Biochemist: The binder covers a surface made mostly of loops on an amidase from Mycobacterium.

The target sequence is MLRRCLAIVPAAGVLALAGCSQPRPVANTAAPTTEVSITAPAAPVRGNEVTIDGFAFQPASLTVTAGTTVTWTNRDEEPHTVAASDGSFHSPGMGTGATFTHTFAAAGTFDYVCSIHPMMRGTVVVTG

The starting 64-residue minibinder is ERYKKLYDIFKKLYKEVLGEDIDDEFESYIDNFLDVYKEMGNISDEKIIRYFYRFVKEYAKYRQ

Predicted starting complex, target first:
């Protein structure tokens, strides 16, 4: 892991004029409390992100506040879906690298599955 | 006919991995699987077959 301030702080790593856009360091790095050697914030380090990898939703349970938009990203070669068990949202087939988003307006617990692979389950807990 | 051929292959793969014929529960999973691939389009039969094989192997682990 790069030291959190040394290598990334220099916005100078942005030669933005190049076709290669470099992500800017987050000024409010929420803590990589996250002593973990990852540039991402704390665990569950993906506050509004879920990764689909290895036939699993990661994290399997995500807690967000009402009004949060959650983003799923498929990192498997195989397609997957995100389908709420109560029918309130359903992604299309998501190929490698595809994303799906859903905004959770109201508090509740929203279980979901991959509609192709019945062993793949996840939950979003939405607090007020 | 394409999906009939795929289904015939899927039956063979399932039996190869699990040693038994497909039951009604897994037939519904195949229907769901194929529906998604029909919707997406542009996925070769070779890939669909490989992804189905991977699915059955994962299912076998989970079922046990």

What does that surface offer?

Structural biologist: The target presents acidic Glu77 and Glu78 beside Pro79, and a largely nonpolar patch of Phe55, Ile116, His117, Pro118 and Met119. The binder's second and third helices lie across them. Every structure and effect on binding here comes from computation rather than measurement.

Biochemist: The first round mutates the binder with Tyr29→Phe/Glu39→Asp/Arg54→Tyr/Glu58→Arg. What happens?

Structural biologist: On helix 2, Tyr29 meets target Pro118, and Glu39 grazes target Pro92 and Gly93. On helix 3, Arg54 and Glu58 touch target Phe55, with Arg54 also salt-bridging target Glu78. The result is a large predicted loss. Phe29 and Arg58 keep their contacts, Asp39 has none, and Tyr54 only brushes Glu78. Losing the salt bridge probably contributes.

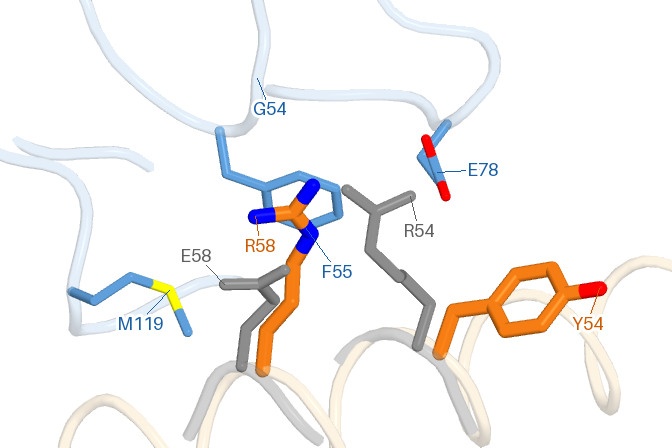
Glu58→Arg and Arg54→Tyr near target Phe55 and Glu78, with old side chains gray, new ones orange and target residues blue. Throughout, dashed lines are the polar contacts of just the one model drawn; the text counts only contacts that most of the models share.

Biochemist: What about Tyr51→Asp?

Structural biologist: Tyr51, on helix 3, lies against target Glu77, Glu78 and Pro79, hydrogen-bonding to Glu77. The mutation comes out ahead in the prediction and becomes the baseline. Asp51 sits against Glu78 despite their like charges. Binder Lys47 gains a hydrogen bond to Glu77's backbone and binder Tyr59 reaches target Pro118, while binder Arg50 loses its salt bridge to Glu77. Removing the bulky ring may let the helix settle better.

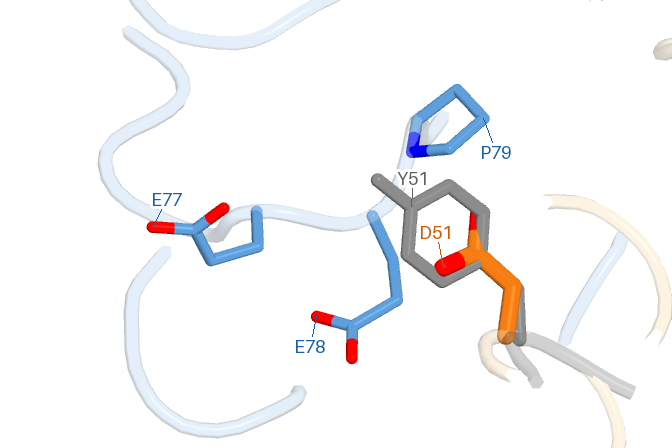
Tyr51→Asp beside target Glu77, Glu78 and Pro79.

Biochemist: And Phe52→Tyr?

Structural biologist: Phe52, on helix 3, has no lasting target contact. The prediction is essentially unchanged, so the baseline stays. Tyrosine doesn't engage the target either, which probably explains it.

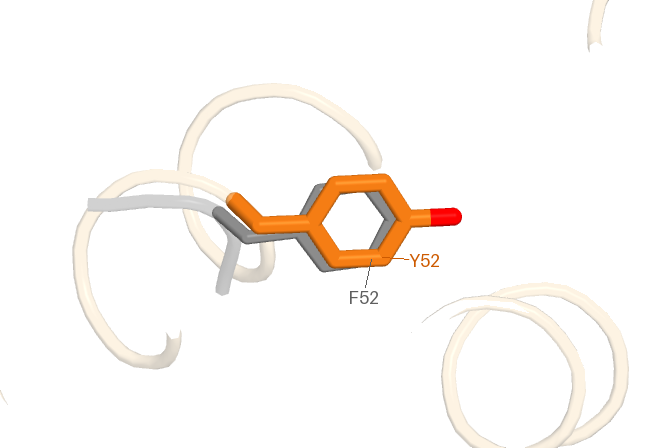
Phe52→Tyr, with no target residue near enough to draw.

Biochemist: Suppose it comes within Glu1→Gln/Tyr7→Phe/Lys47→Glu/Phe52→Tyr?

Structural biologist: Only Lys47, on helix 3, contacts the target, through that backbone bond. This variant comes out far behind in the prediction. The bond disappears, though the two chains' Phe55 residues now meet. Glu47 is the likeliest culprit, bringing negative charge toward an acidic loop.

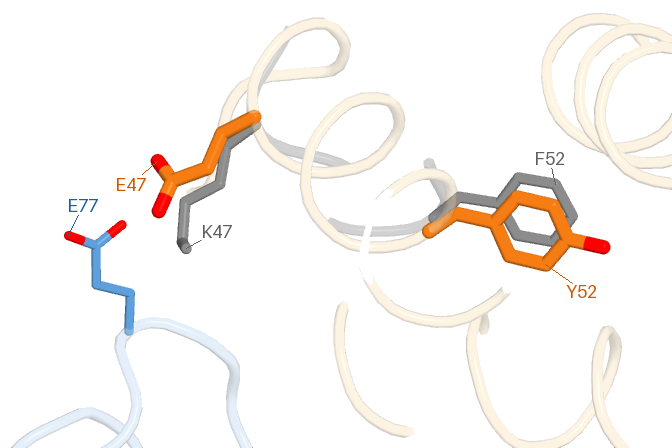
Lys47→Glu and Phe52→Tyr, with target Glu77.

Biochemist: How does Phe26→Met/Val56→Ala fare?

Structural biologist: Neither Phe26 on helix 2 nor Val56 on helix 3 consistently touches the target. The pair gives a predicted gain and joins the baseline. Met26 reaches target Pro118, and binder Tyr29 spreads onto target Ser115, Ile116 and His117. Slimmer side chains may let helix 2 fit closer, though neither mutation can be credited alone.

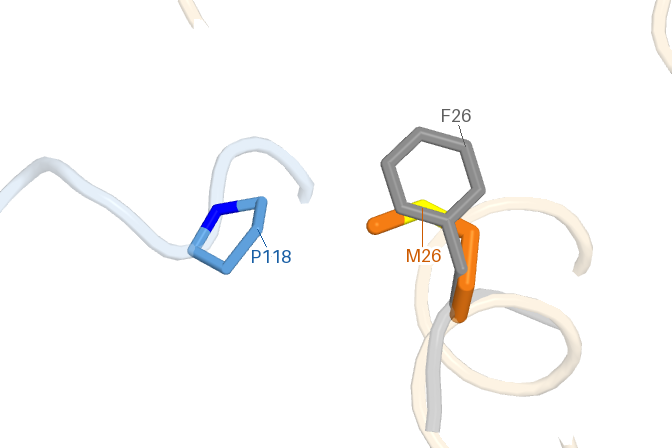
Phe26→Met near target Pro118, with the old binder overlaid on the new pose.

Biochemist: What does Lys38→Ile/Glu39→Gln do?

Structural biologist: Both sit on helix 2, without stable target contacts in this baseline. The prediction stays about level, and neither is kept. The replacements also make none, presumably leaving the interface undisturbed.

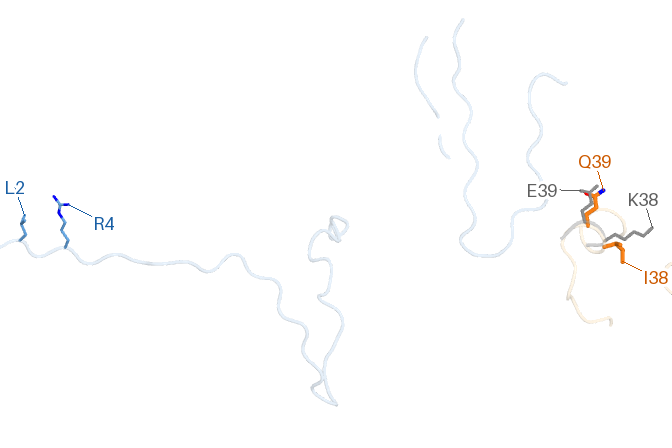
Glu39→Gln and Lys38→Ile, with target Leu2 and Arg4.

Biochemist: And Tyr29→Trp/Phe33→Arg/Glu39→Ala/Glu58→Ser?

Structural biologist: Tyr29 covers target Ser115 through Pro118, Phe33 meets target Ile116, Glu58 meets target Phe55, and Glu39 is free. The predicted loss is large. The binder cannot be placed reliably, so its new contacts are unknown. Extra bulk and charge may suit the nonpolar patch poorly.

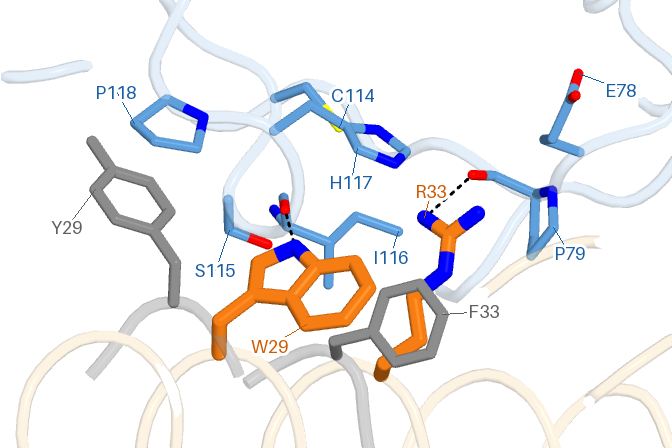
Tyr29→Trp and Phe33→Arg, with target Pro79, Ile116 and Pro118.

Biochemist: What follows from Phe55→Ser/Glu58→Met?

Structural biologist: Binder Phe55 nestles against target Phe55, His117, Pro118 and Met119, and Glu58 also touches that phenylalanine. The pair falls far behind in the prediction. Ser55 hydrogen-bonds to His117 and Met58 keeps its contact, but binder Met26 and Tyr29 lose some packing. One polar bond probably cannot replace the ring's broad contact.

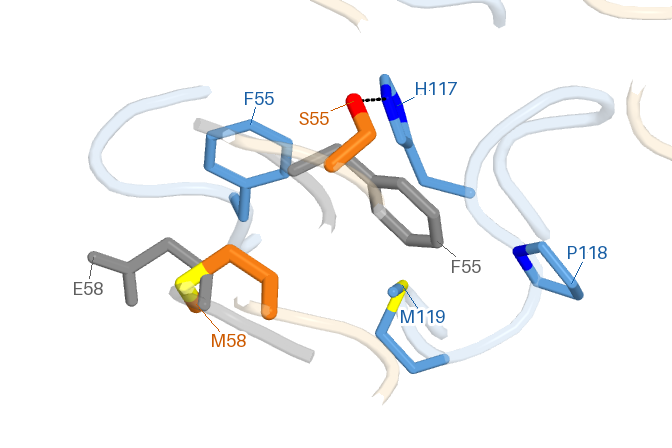
Phe55→Ser and Glu58→Met beside target Phe55, His117, Pro118 and Met119.

Biochemist: And Phe55→Tyr/Glu58→Arg?

Structural biologist: Starting from those same contacts, this brings a large predicted loss. Arg58 touches target Phe55, but Tyr55 doesn't, and binder Met26 and Tyr29 again lose packing. The added hydroxyl may disturb the fit, though the charge reversal could also matter.

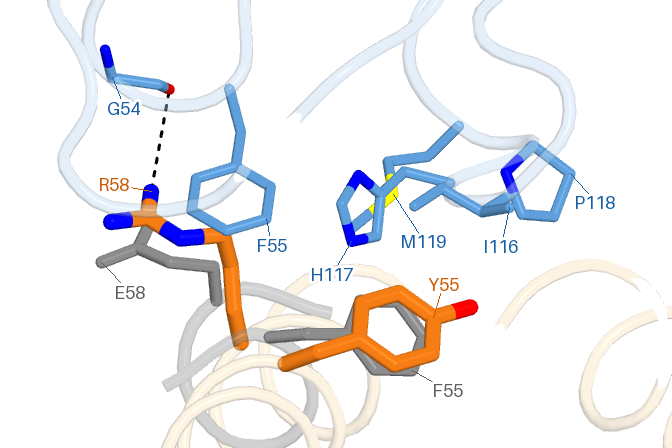
Phe55→Tyr and Glu58→Arg near target Phe55, His117 and Met119.

Biochemist: What about Tyr29→Glu/Tyr37→Ile/Glu39→Asp/Lys47→Val?

Structural biologist: Tyr29 lines the target's Pro118 loop, Tyr37 rests on target Pro79, Lys47 bonds to target Glu77, and Glu39 remains free. The variant comes out far behind in the prediction. The binder shifts: Glu29 and Asp39 lack contacts, Ile37 merely grazes Pro79, and Val47 touches Glu77 without bonding. Weakening several anchors together probably explains it.

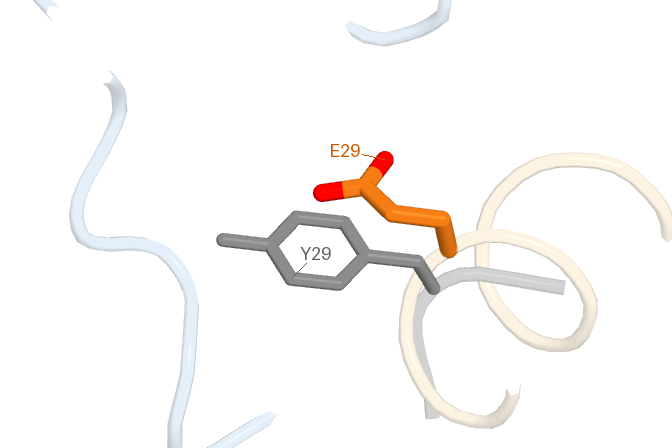
Tyr29→Glu, with the old binder overlaid on the new pose and no target residue near enough to draw.

Biochemist: How about Tyr29→His/Asp35→Ala/Arg54→Gln/Glu58→Ala?

Structural biologist: Tyr29 and Glu58 sit as before, Asp35 is off the interface, and Arg54 now salt-bridges both target Glu77 and Glu78. This is a predicted loss, though a more moderate one. His29 retains only target Pro118, Gln54 skims target Phe55 and Glu78, and Ala58 still meets that phenylalanine. Reduced packing and lost charge pairing are both plausible causes.

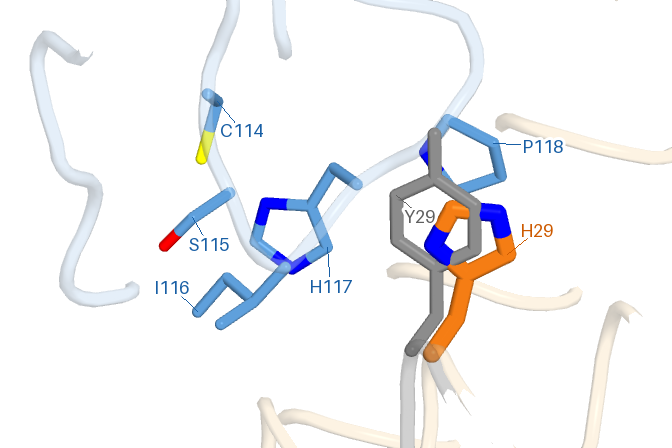
Tyr29→His beside target Cys114 through Pro118.

Biochemist: And Tyr29→Arg/Lys38→Gln?

Structural biologist: Tyr29 spans the target's Pro118 loop, while Lys38 has no partner. A large predicted loss follows. Arg29 holds only Pro118, binder Asn32 loses a hydrogen bond to target Ser115's backbone, and binder Met26 and Phe55 lose packing. A flexible, charged chain seems a poor substitute for the ring.

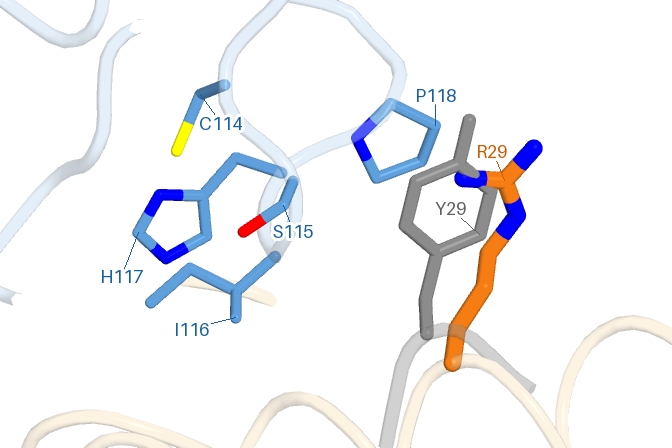
Tyr29→Arg beside target Cys114 through Pro118.

Biochemist: What happens with Lys38→Ala/Arg54→Lys/Phe55→Trp/Glu58→Gln?

Structural biologist: Arg54 pairs with both target glutamates, binder Phe55 and Glu58 lie on the nonpolar patch, and Lys38 is free. The prediction puts this far behind. Lys54 bridges only target Glu78. Trp55 bonds to target Ile116's backbone and keeps His117, but leaves target Phe55, Pro118 and Met119. Binder Met26 and Tyr29 also lose packing, suggesting the larger ring fits awkwardly.

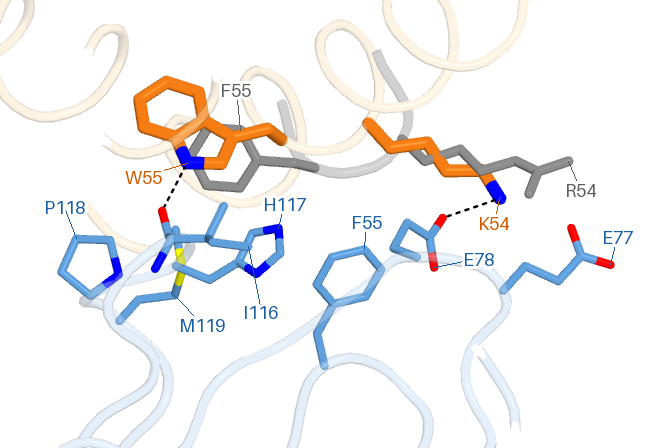
Phe55→Trp and Arg54→Lys near target Glu78, Ile116 and His117.

Biochemist: And Tyr37→Asp/Lys47→Arg/Arg54→Ile/Tyr59→Trp?

Structural biologist: The first three hold the target's Glu77 to Pro79 stretch, and Tyr59 leans on target Pro118 and Met119. The round gives a large predicted loss. No dependable placement emerges, so contacts can't explain it, though adding negative charge and removing positive charge near an acidic loop could hurt.

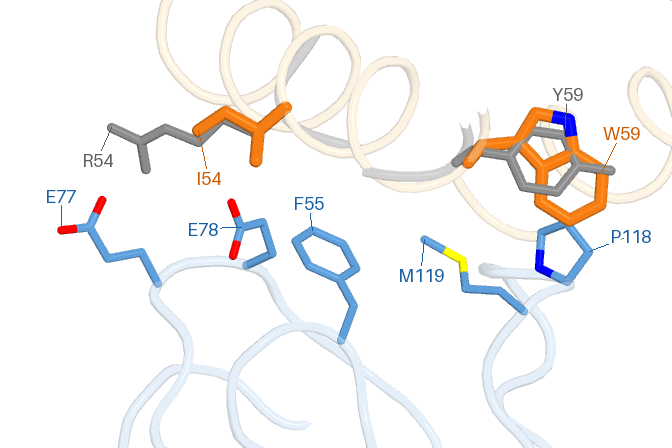
Arg54→Ile and Tyr59→Trp overlaid on the baseline's pose, with target Glu77, Glu78, Pro118 and Met119.

Biochemist: What about Glu1→Gln/Tyr3→Trp/Ser28→Lys/Asn42→Gly?

Structural biologist: Glu1 and Asn42 are in loops, Tyr3 in helix 1 and Ser28 in helix 2, all without persistent target contacts. The set comes out ahead in the prediction and becomes the baseline. The new residues stay off the target too, so contacts don't account for the gain.

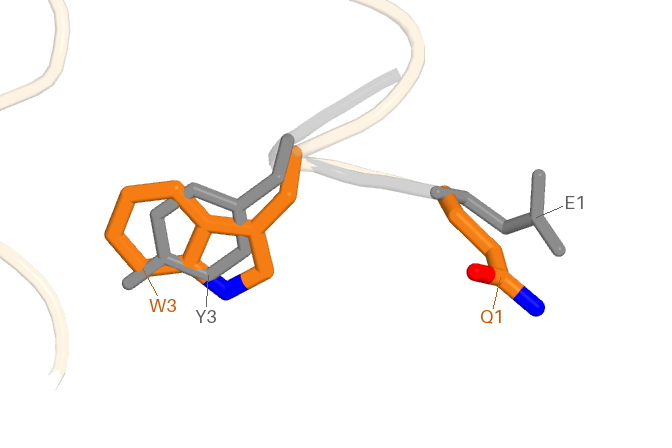
Glu1→Gln and Tyr3→Trp, with no target residue near enough to draw.

Biochemist: How does Tyr29→Met/Tyr62→Asp do?

Structural biologist: Tyr29 covers target Ser115 through Pro118, and Tyr62, on helix 3, meets target Met119. The predicted loss is large. Met29 keeps just Ile116 and Pro118, binder Asn32 loses its bond, and Asp62 sets a charge against nonpolar Met119. Either mutation could be responsible.

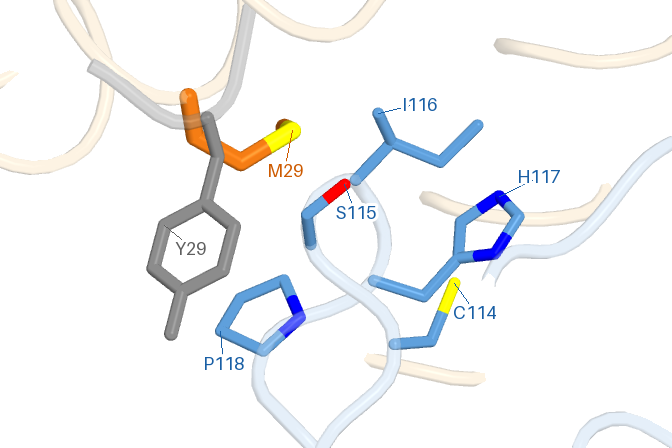
Tyr29→Met beside target Cys114 through Pro118.

Biochemist: And Lys47→Glu/Arg54→Tyr/Tyr59→Leu/Tyr62→Asn?

Structural biologist: Lys47 and Arg54 hold the target's acidic loop, while the tyrosines cover target Pro118 and Met119. This lands far behind in the prediction. Tyr54 touches target Phe55 and the other three disengage, although binder Asp51 gains a hydrogen bond to target His117. Losing both charge pairing and aromatic cover probably outweighs that.

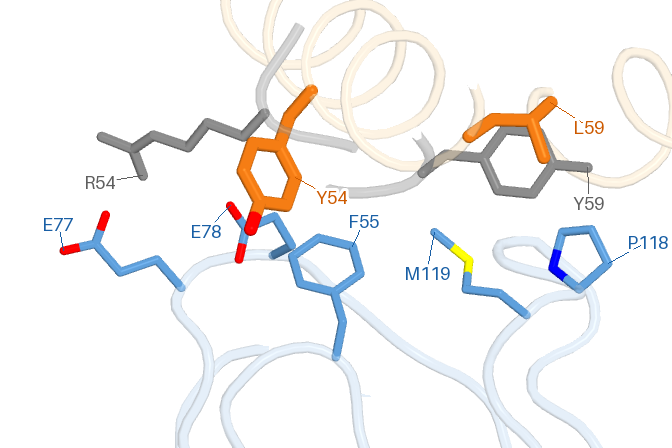
Arg54→Tyr and Tyr59→Leu, with target Phe55, Glu78, Pro118 and Met119.

Biochemist: Which design is best overall?

Structural biologist: The one carrying Glu1→Gln/Tyr3→Trp/Phe26→Met/Ser28→Lys/Asn42→Gly/Tyr51→Asp/Val56→Ala. It comes out far ahead of the start in the prediction, with a confidently modelled interface.

Its sequence is QRWKKLYDIFKKLYKEVLGEDIDDEMEKYIDNFLDVYKEMGGISDEKIIRDFYRFAKEYAKYRQ

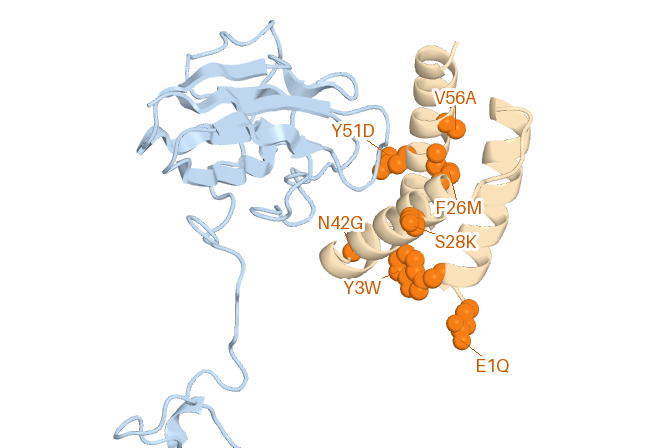
The final complex, with the target pale blue, the binder pale orange and side chains differing from the start as orange spheres.

Biochemist: So what does this target want from a binder?

Structural biologist: The predictions favor aromatic cover over the target's Ser115 to Met119 loop, chiefly from binder Tyr29 and Phe55, supported by Phe33, Val36, Tyr59, Tyr62 and a hydrogen bond from Asn32. Binder Tyr37 and Met40 supply nonpolar surface for target Pro79. At target Glu77 and Glu78, the predictions favor the binder's positive Lys47 and Arg54, with aspartate preferred over bulky tyrosine at 51. They argue against glutamate at 47, giving up Arg54's salt bridges, or replacing binder Tyr29 or Phe55 even with other rings, though each of those warnings rests on mutations made in combination.